A nanobody against a PadR-family regulator

The target was the N-terminal domain-containing PadR transcription regulator of a Lactobacillales bacterium, and the sequence used may represent only one domain of the protein.

Target sequence: MNNQLNKGVIDLFLLLLLKKKDNYGYELTKISAENLNITEGAVYPVLRRLAKMGYLEIYQKVENKREKKFYRLNEKGLQYLEMLLSEWNNIDEAIKKFK

Starting nanobody: QVQLVESGGGLVQAGGSLRLSCAASGYTSSILGMGWYRQAPGKERELVAGIIRSNGNTYYADSVKGRFTISRDNAKNTVYLQMNSLKPEDTAVYYCAAIRGMFSDLDYWGQGTQVTVSS

This is the structural model for those sequences.
Amino acid sequence: MNNQLNKGVIDLFLLLLLKKKDNYGYELTKISAENLNITEGAVYPVLRRLAKMGYLEIYQKVENKREKKFYRLNEKGLQYLEMLLSEWNNIDEAIKKFK
Amino acid sequence: QVQLVESGGGLVQAGGSLRLSCAASGYTSSILGMGWYRQAPGKERELVAGIIRSNGNTYYADSVKGRFTISRDNAKNTVYLQMNSLKPEDTAVYYCAAIRGMFSDLDYWGQGTQVTVSS
């Protein structure tokens, strides 16, 4: 019945993208939706919430003569990412052990 | 299911101190830490401080650094926010929140506790 990813998994993926580079909302939601096989509508609220929870900074940047809202991972967001990665790695190691 | 209950709010004069508590109960092994947020009238909720369960590391909003201290009592599943040198601009409803793990869909929030700092 439940075909949706846990929002914590979407948290993890968005934070990984932002660790790699700052990016704007449309690109972040598009990449996440495609790689996780979910809708952009499922991703954007999670991105907004990460910023609202204080894990991301938002700034304006002119790109291709257009002003875009960019997101940046802050120190608090990096700590949250490291916690999520620790959870993921523990499960991944357990699965690999019995594959 | 995690339940969070705040306490310790009240009215205090500028320059004074308050200590907030947040007791967590239920399925607390699933949370990665706890944090404090605040919301002043007509403003959006903002992060104040957080503490990470696994290593005890803390973080603070710039506006409260040096004045507020977050700490924990793991035996009681409780975190505290010691608020010193309070200013009128610290007036807000303060909310406790759980830091959600990878397998959670839900953000857990307490009911909020009012802090009012008079000049």

The site was mostly helical. It took in a stretch near the target's N-terminus, from Leu5 to Leu12, the region around Arg49 and Met53, and a helix face running through Tyr80, Met83 and Trp88. Residues are numbered sequentially along each chain, not by an antibody scheme.

Every structure here was computed, and every binding outcome was inferred from those models without any measurement. Each candidate was made from the best design so far, the incumbent, and compared with it.

1. The first candidate carried I99W, and its predicted binding was much weaker. In the starting binder, Ile99 of CDR3 lay against the target's Tyr80 and Met83. With tryptophan there, no reliable binding arrangement emerged. The indole ring was probably too large for a space that suited a compact aliphatic side chain, and the change was dropped.

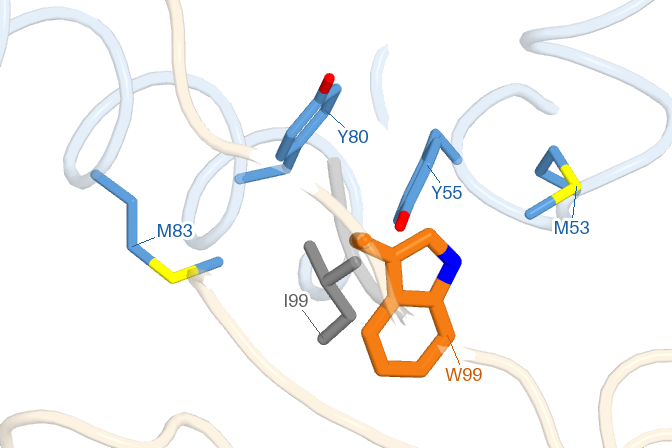
I99W overlaid on the earlier design's pose near target Tyr80 and Met83, with the old side chain gray, the new one orange and target residues blue. These views use one predicted model apiece and draw its polar contacts as dashes; some don't hold up in repeat predictions, and the text doesn't count them.

2. Y59M and D105Y together were predicted to destabilize the complex severely. The binder's Tyr59, in CDR2, had rested on target Lys76, while its Asp105, in CDR3, had hydrogen-bonded to target Asn6 and the backbone of Lys7. The candidate gave up both an aromatic surface and a small hydrogen-bond acceptor, and could not be placed with confidence. Either loss might have been responsible.

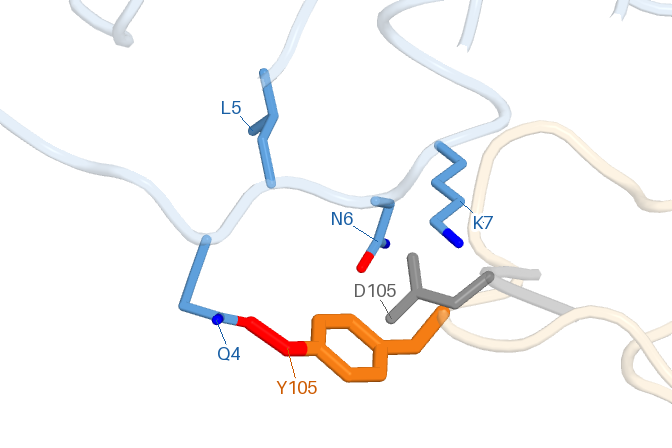
D105Y beside target Leu5, Asn6 and Lys7.

3. With L32S and D105Y, predicted binding was far weaker, and the pose became uncertain. Leu32, in the binder's CDR1, had covered target Met83, a nonpolar contact that serine is poorly equipped to make. The Asp105 carboxylate was again removed from the target's N-terminal stretch. Its recurrence cast suspicion on D105Y, but that change was never examined alone.

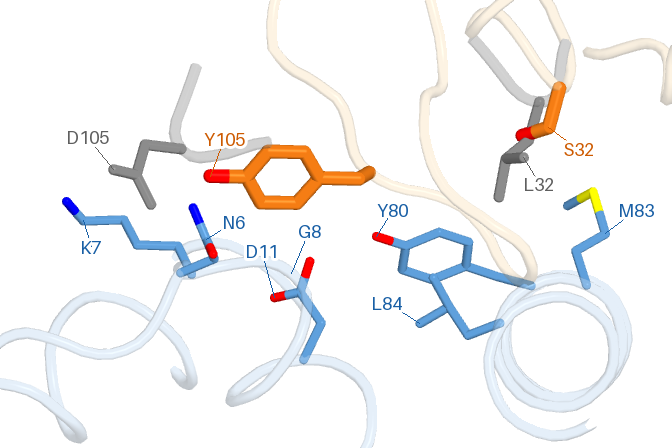
D105Y and L32S overlaid on the earlier pose, with target Asn6, Lys7, Met83 and Leu84.

4. L32I with M102L gave stronger predicted binding, and this candidate became the incumbent. Binder Ile32 kept the contact with target Met83 and also reached Leu84. In CDR3, Leu102 preserved the backbone hydrogen bonds of Met102 to target Val9 and Glu87 and its packing against Val9, Glu87 and Trp88, while adding Leu12. Elsewhere, binder Asp105 settled against target Lys7, Phe103 lost a backbone hydrogen bond to target Asn6, and Asp107 lost its packing on target Arg49 but kept the salt bridge. Fuller contact with nonpolar surface plausibly explained the gain, though neither change could be credited separately.

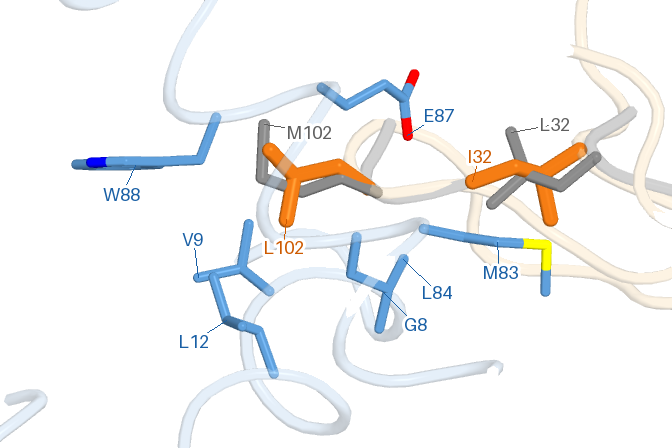
M102L and L32I among target Val9, Leu12, Met83, Leu84 and Trp88.

5. Combining R100G and S104A made predicted binding much weaker. The binder's Arg100, in CDR3, had formed a salt bridge with target Asp11, lain along Lys7 and Arg49, and hydrogen-bonded to Tyr80 through its backbone. Binder Ser104 had paired backbone to backbone with target Gly8, a bond alanine could in principle retain. The arginine therefore seemed the likelier loss, although the models offered no dependable pose to confirm it.

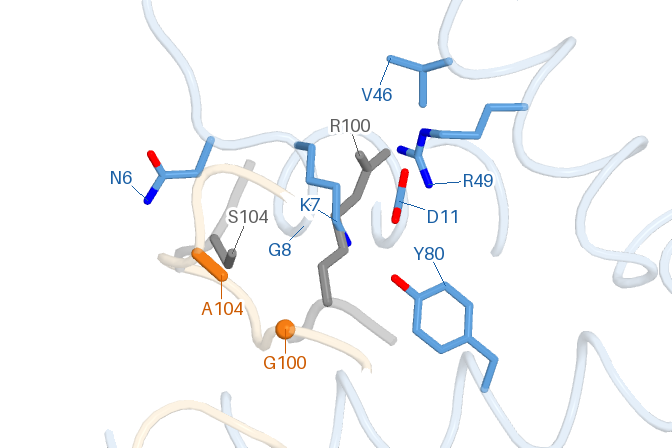
R100G and S104A near target Lys7, Gly8, Asp11 and Arg49.

6. Y59R was predicted to destabilize the complex greatly. In the incumbent, the Tyr59 ring lay against target Lys76 and Gln79. Arginine replaced that flat, neutral surface with a flexible cation next to a lysine. Lost packing and charge repulsion were both reasonable explanations, but the candidate's placement was too doubtful to distinguish them.

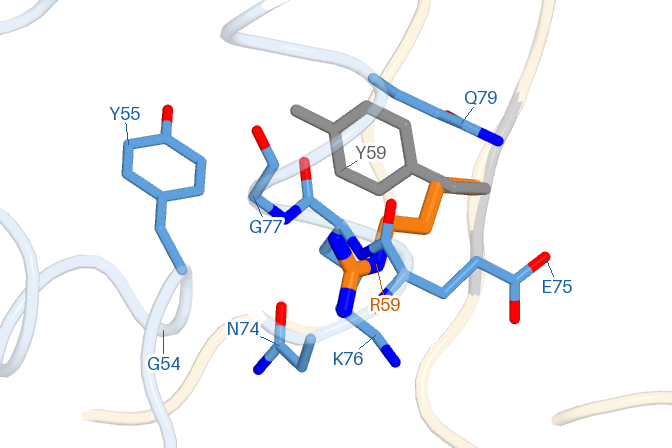
Y59R overlaid on the earlier pose near target Glu75, Lys76 and Gln79.

7. After I32F, predicted binding was far weaker, with no convincing docked arrangement. Binder Ile32 had fitted against target Met83 and Leu84. Phenylalanine is also hydrophobic, so the result suggested that shape mattered: a patch that accommodated leucine and isoleucine apparently had no room for a rigid ring.

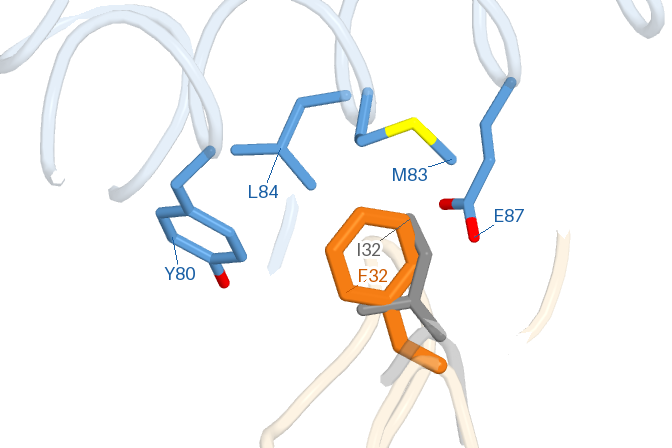
I32F beside target Tyr80, Met83 and Leu84.

8. R100G on its own left predicted binding much weaker and the pose unresolved. This showed that removing the binder's Arg100 was enough to account for the fifth candidate's result. Although the arginine sat close to the like charge of target Arg49, its salt bridge to Asp11 and its packing seemed to outweigh that cost. Glycine may also have loosened CDR3.

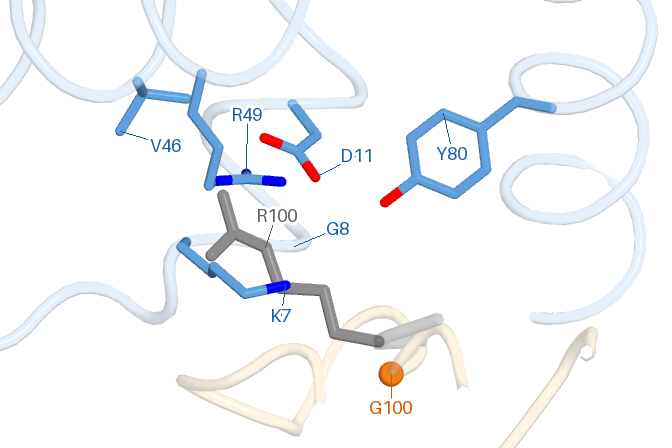
R100G with target Lys7, Asp11, Arg49 and Tyr80.

9. The pair G101R and L102Y was predicted to destabilize the complex sharply. Gly101, in the binder's CDR3, had only grazed target Gly8, Leu84 and Glu87, while Leu102 nestled among Val9, Leu12, Glu87 and Trp88. Enlarging both neighbors probably crowded the loop where it ran close to the target. No trustworthy pose remained, and the two effects could not be separated.

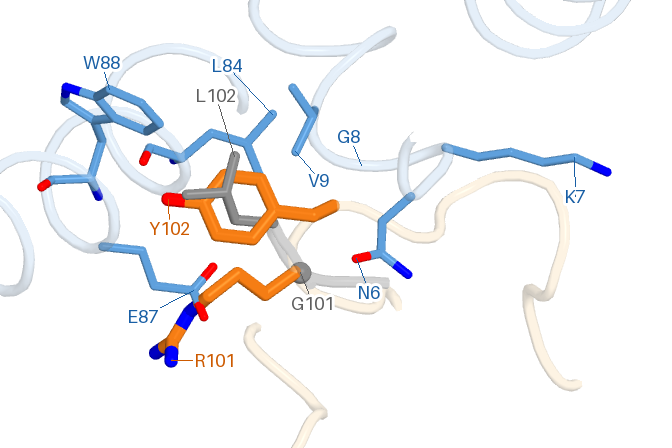
L102Y and G101R overlaid on the earlier pose among target Gly8, Val9, Leu84, Glu87 and Trp88.

10. For D107Y, predicted binding was much weaker. Asp107, late in the binder's CDR3, had formed a salt bridge with target Arg49. Tyrosine cannot supply that countercharge, and the models no longer settled on a credible complex. The aspartate may have been especially useful because the binder's own Arg100 also lay near target Arg49.

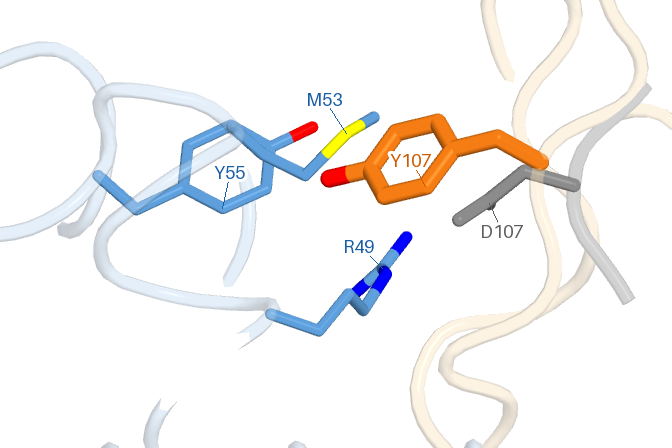
D107Y overlaid on the earlier pose near target Arg49, Met53 and Tyr55.

11. F103P brought a large predicted destabilization and an uncertain pose. The binder's Phe103 had packed against target Ile91, between CDR3 residues whose backbones bonded to target Val9 and Gly8. Proline removes the aromatic ring and restricts the main chain, so it could have disturbed both the packing and the neighboring hydrogen bonds.

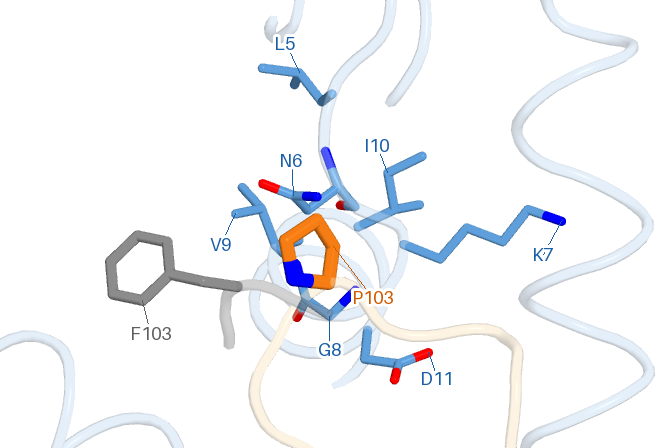
F103P overlaid on the earlier pose beside target Asn6, Lys7, Gly8 and Val9.

12. Predicted binding was far weaker when Y59G was combined with L102V. Glycine left no binder side chain to cover target Lys76 and Gln79. Valine, shorter than leucine, would be expected to reach less deeply toward target Leu12 and Trp88. Without a reliable model of this complex, the damage could not be assigned to either truncation.

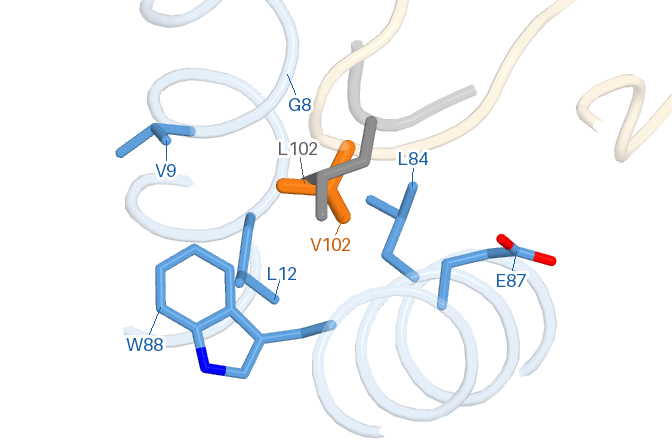
L102V facing target Val9, Leu12, Glu87 and Trp88.

13. G101L and L102R were together predicted to destabilize the complex heavily. Leucine added bulk where binder Gly101 had passed close to the target, and arginine brought a charge to the largely nonpolar pocket lined by target Val9, Leu12 and Trp88. Either could explain why the binder found no well-supported position.

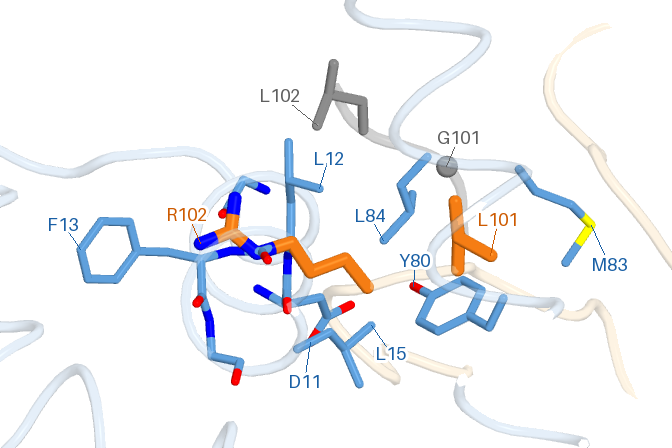
L102R and G101L overlaid on the earlier pose near target Val9, Leu12, Met83 and Leu84.

14. The candidate with F103H and S104T had much weaker predicted binding and could not be docked convincingly. Histidine offered target Ile91 a smaller, more polar ring than the binder's phenylalanine had. Threonine added a branch where the backbone of binder Ser104 met target Gly8. Both changes looked modest, which suggested that this part of CDR3 tolerated little, though their shares were unknown.

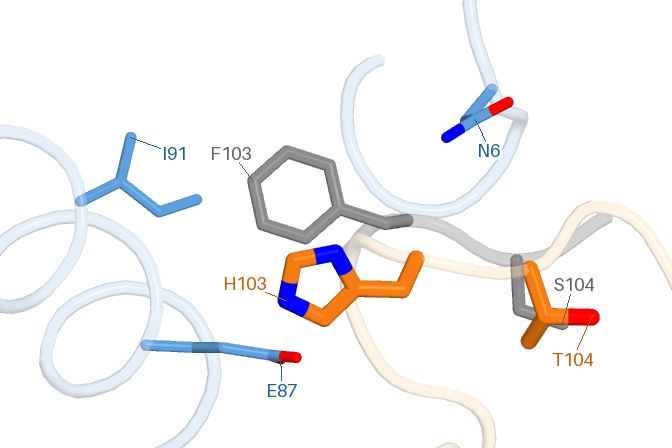
F103H and S104T with target Asn6, Glu87 and Ile91.

15. With I32F and L102F, the complex was predicted to be far less stable. Rings replaced the binder's aliphatic side chains at target Met83 and Leu84 and in the pocket by Leu12 and Trp88, and no secure pose resulted. Since I32F alone had already had this effect, the candidate said little about phenylalanine at position 102.

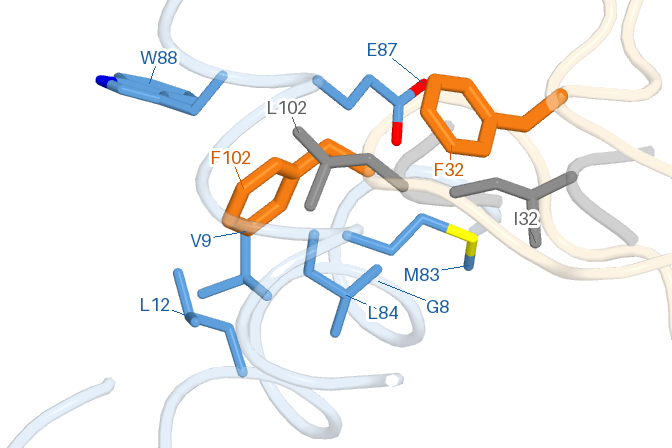
L102F and I32F among target Leu12, Met83, Leu84 and Trp88.

16. I52L left predicted binding essentially unchanged. Ile52, in the binder's CDR2, had touched target Met83. Leucine kept that contact and added Gln79, but binder Tyr59 lost its own contact with that glutamine. The exchange appeared to redistribute packing without improving it, and the incumbent was retained.

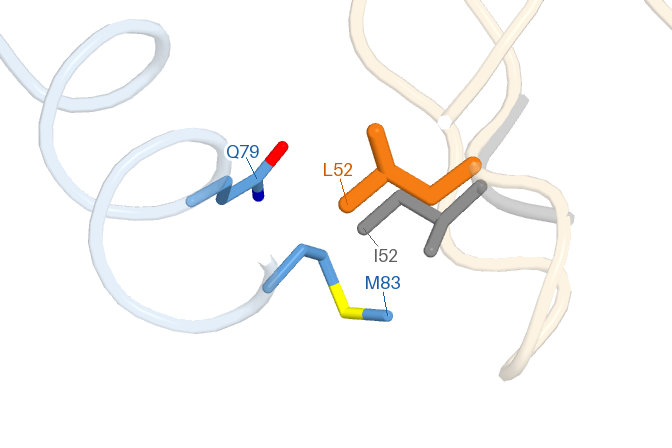
I52L beside target Gln79 and Met83.

17. I52S was predicted to stabilize the complex, and the candidate replaced the incumbent. Binder Ser52 still touched target Met83, and the gains appeared elsewhere. The framework residue Leu47 met target Gly54, framework Lys65 formed a salt bridge with target Glu75, and Ile99 of CDR3 packed against target Met83. Serine's own contacts did not explain the improvement. A smaller side chain than isoleucine or leucine may have let the binder seat itself more closely.

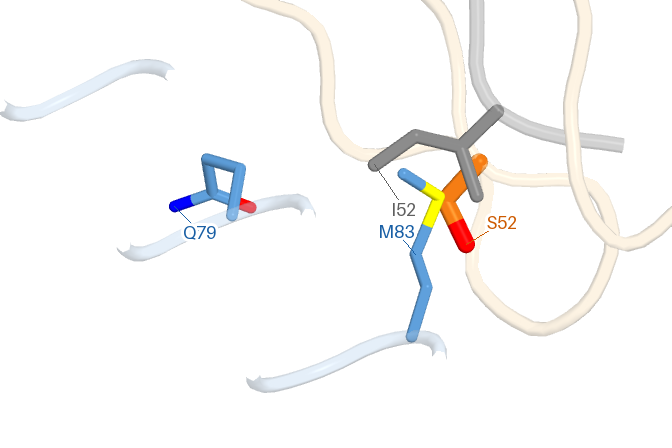
I52S beside target Gln79 and Met83.

The best design overall was this last candidate, carrying L32I, I52S and M102L. Its predicted binding was much stronger than that of the starting nanobody, although the modelled interface was only moderately confident.

Final nanobody: QVQLVESGGGLVQAGGSLRLSCAASGYTSSIIGMGWYRQAPGKERELVAGISRSNGNTYYADSVKGRFTISRDNAKNTVYLQMNSLKPEDTAVYYCAAIRGLFSDLDYWGQGTQVTVSS

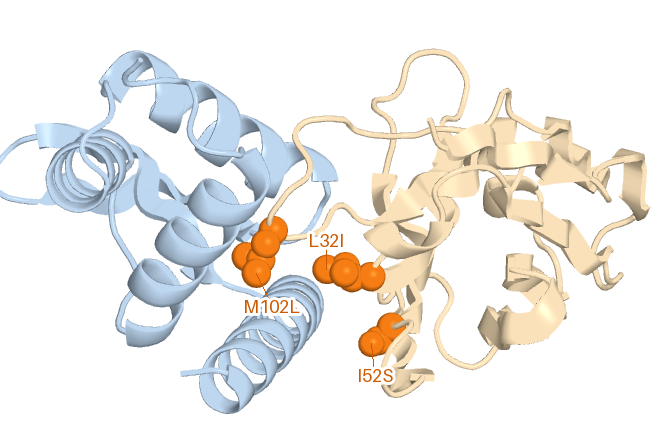
The final complex, with the target pale blue, the binder pale orange and the side chains that differ from the start as orange spheres.

The predictions favored a binder whose CDR3 carried most of the interface. That meant a compact aliphatic residue at 99 for target Tyr80 and Met83, arginine at 100 for target Asp11, and aspartate at 107 for target Arg49. Leucine at 102 filled the pocket by target Leu12 and Trp88, and phenylalanine at 103 covered target Ile91. Binder Gly101, Ser104 and Asp105 were best retained, along with the backbone bonds to target Gly8 and Val9, although positions 101, 102, 104 and 105 were only ever changed in pairs.

Outside CDR3, the models favored a medium-sized aliphatic residue such as isoleucine at 32 for target Met83 and Leu84, a small residue such as serine at 52, and tyrosine at 59 against target Lys76 and Gln79. The framework Tyr37 and Trp109, never varied, rested on target Met53. The predictions argued against large rings at binder positions 32 and 99, arginine at 59, proline at 103, and removal of either charge at 100 or 107.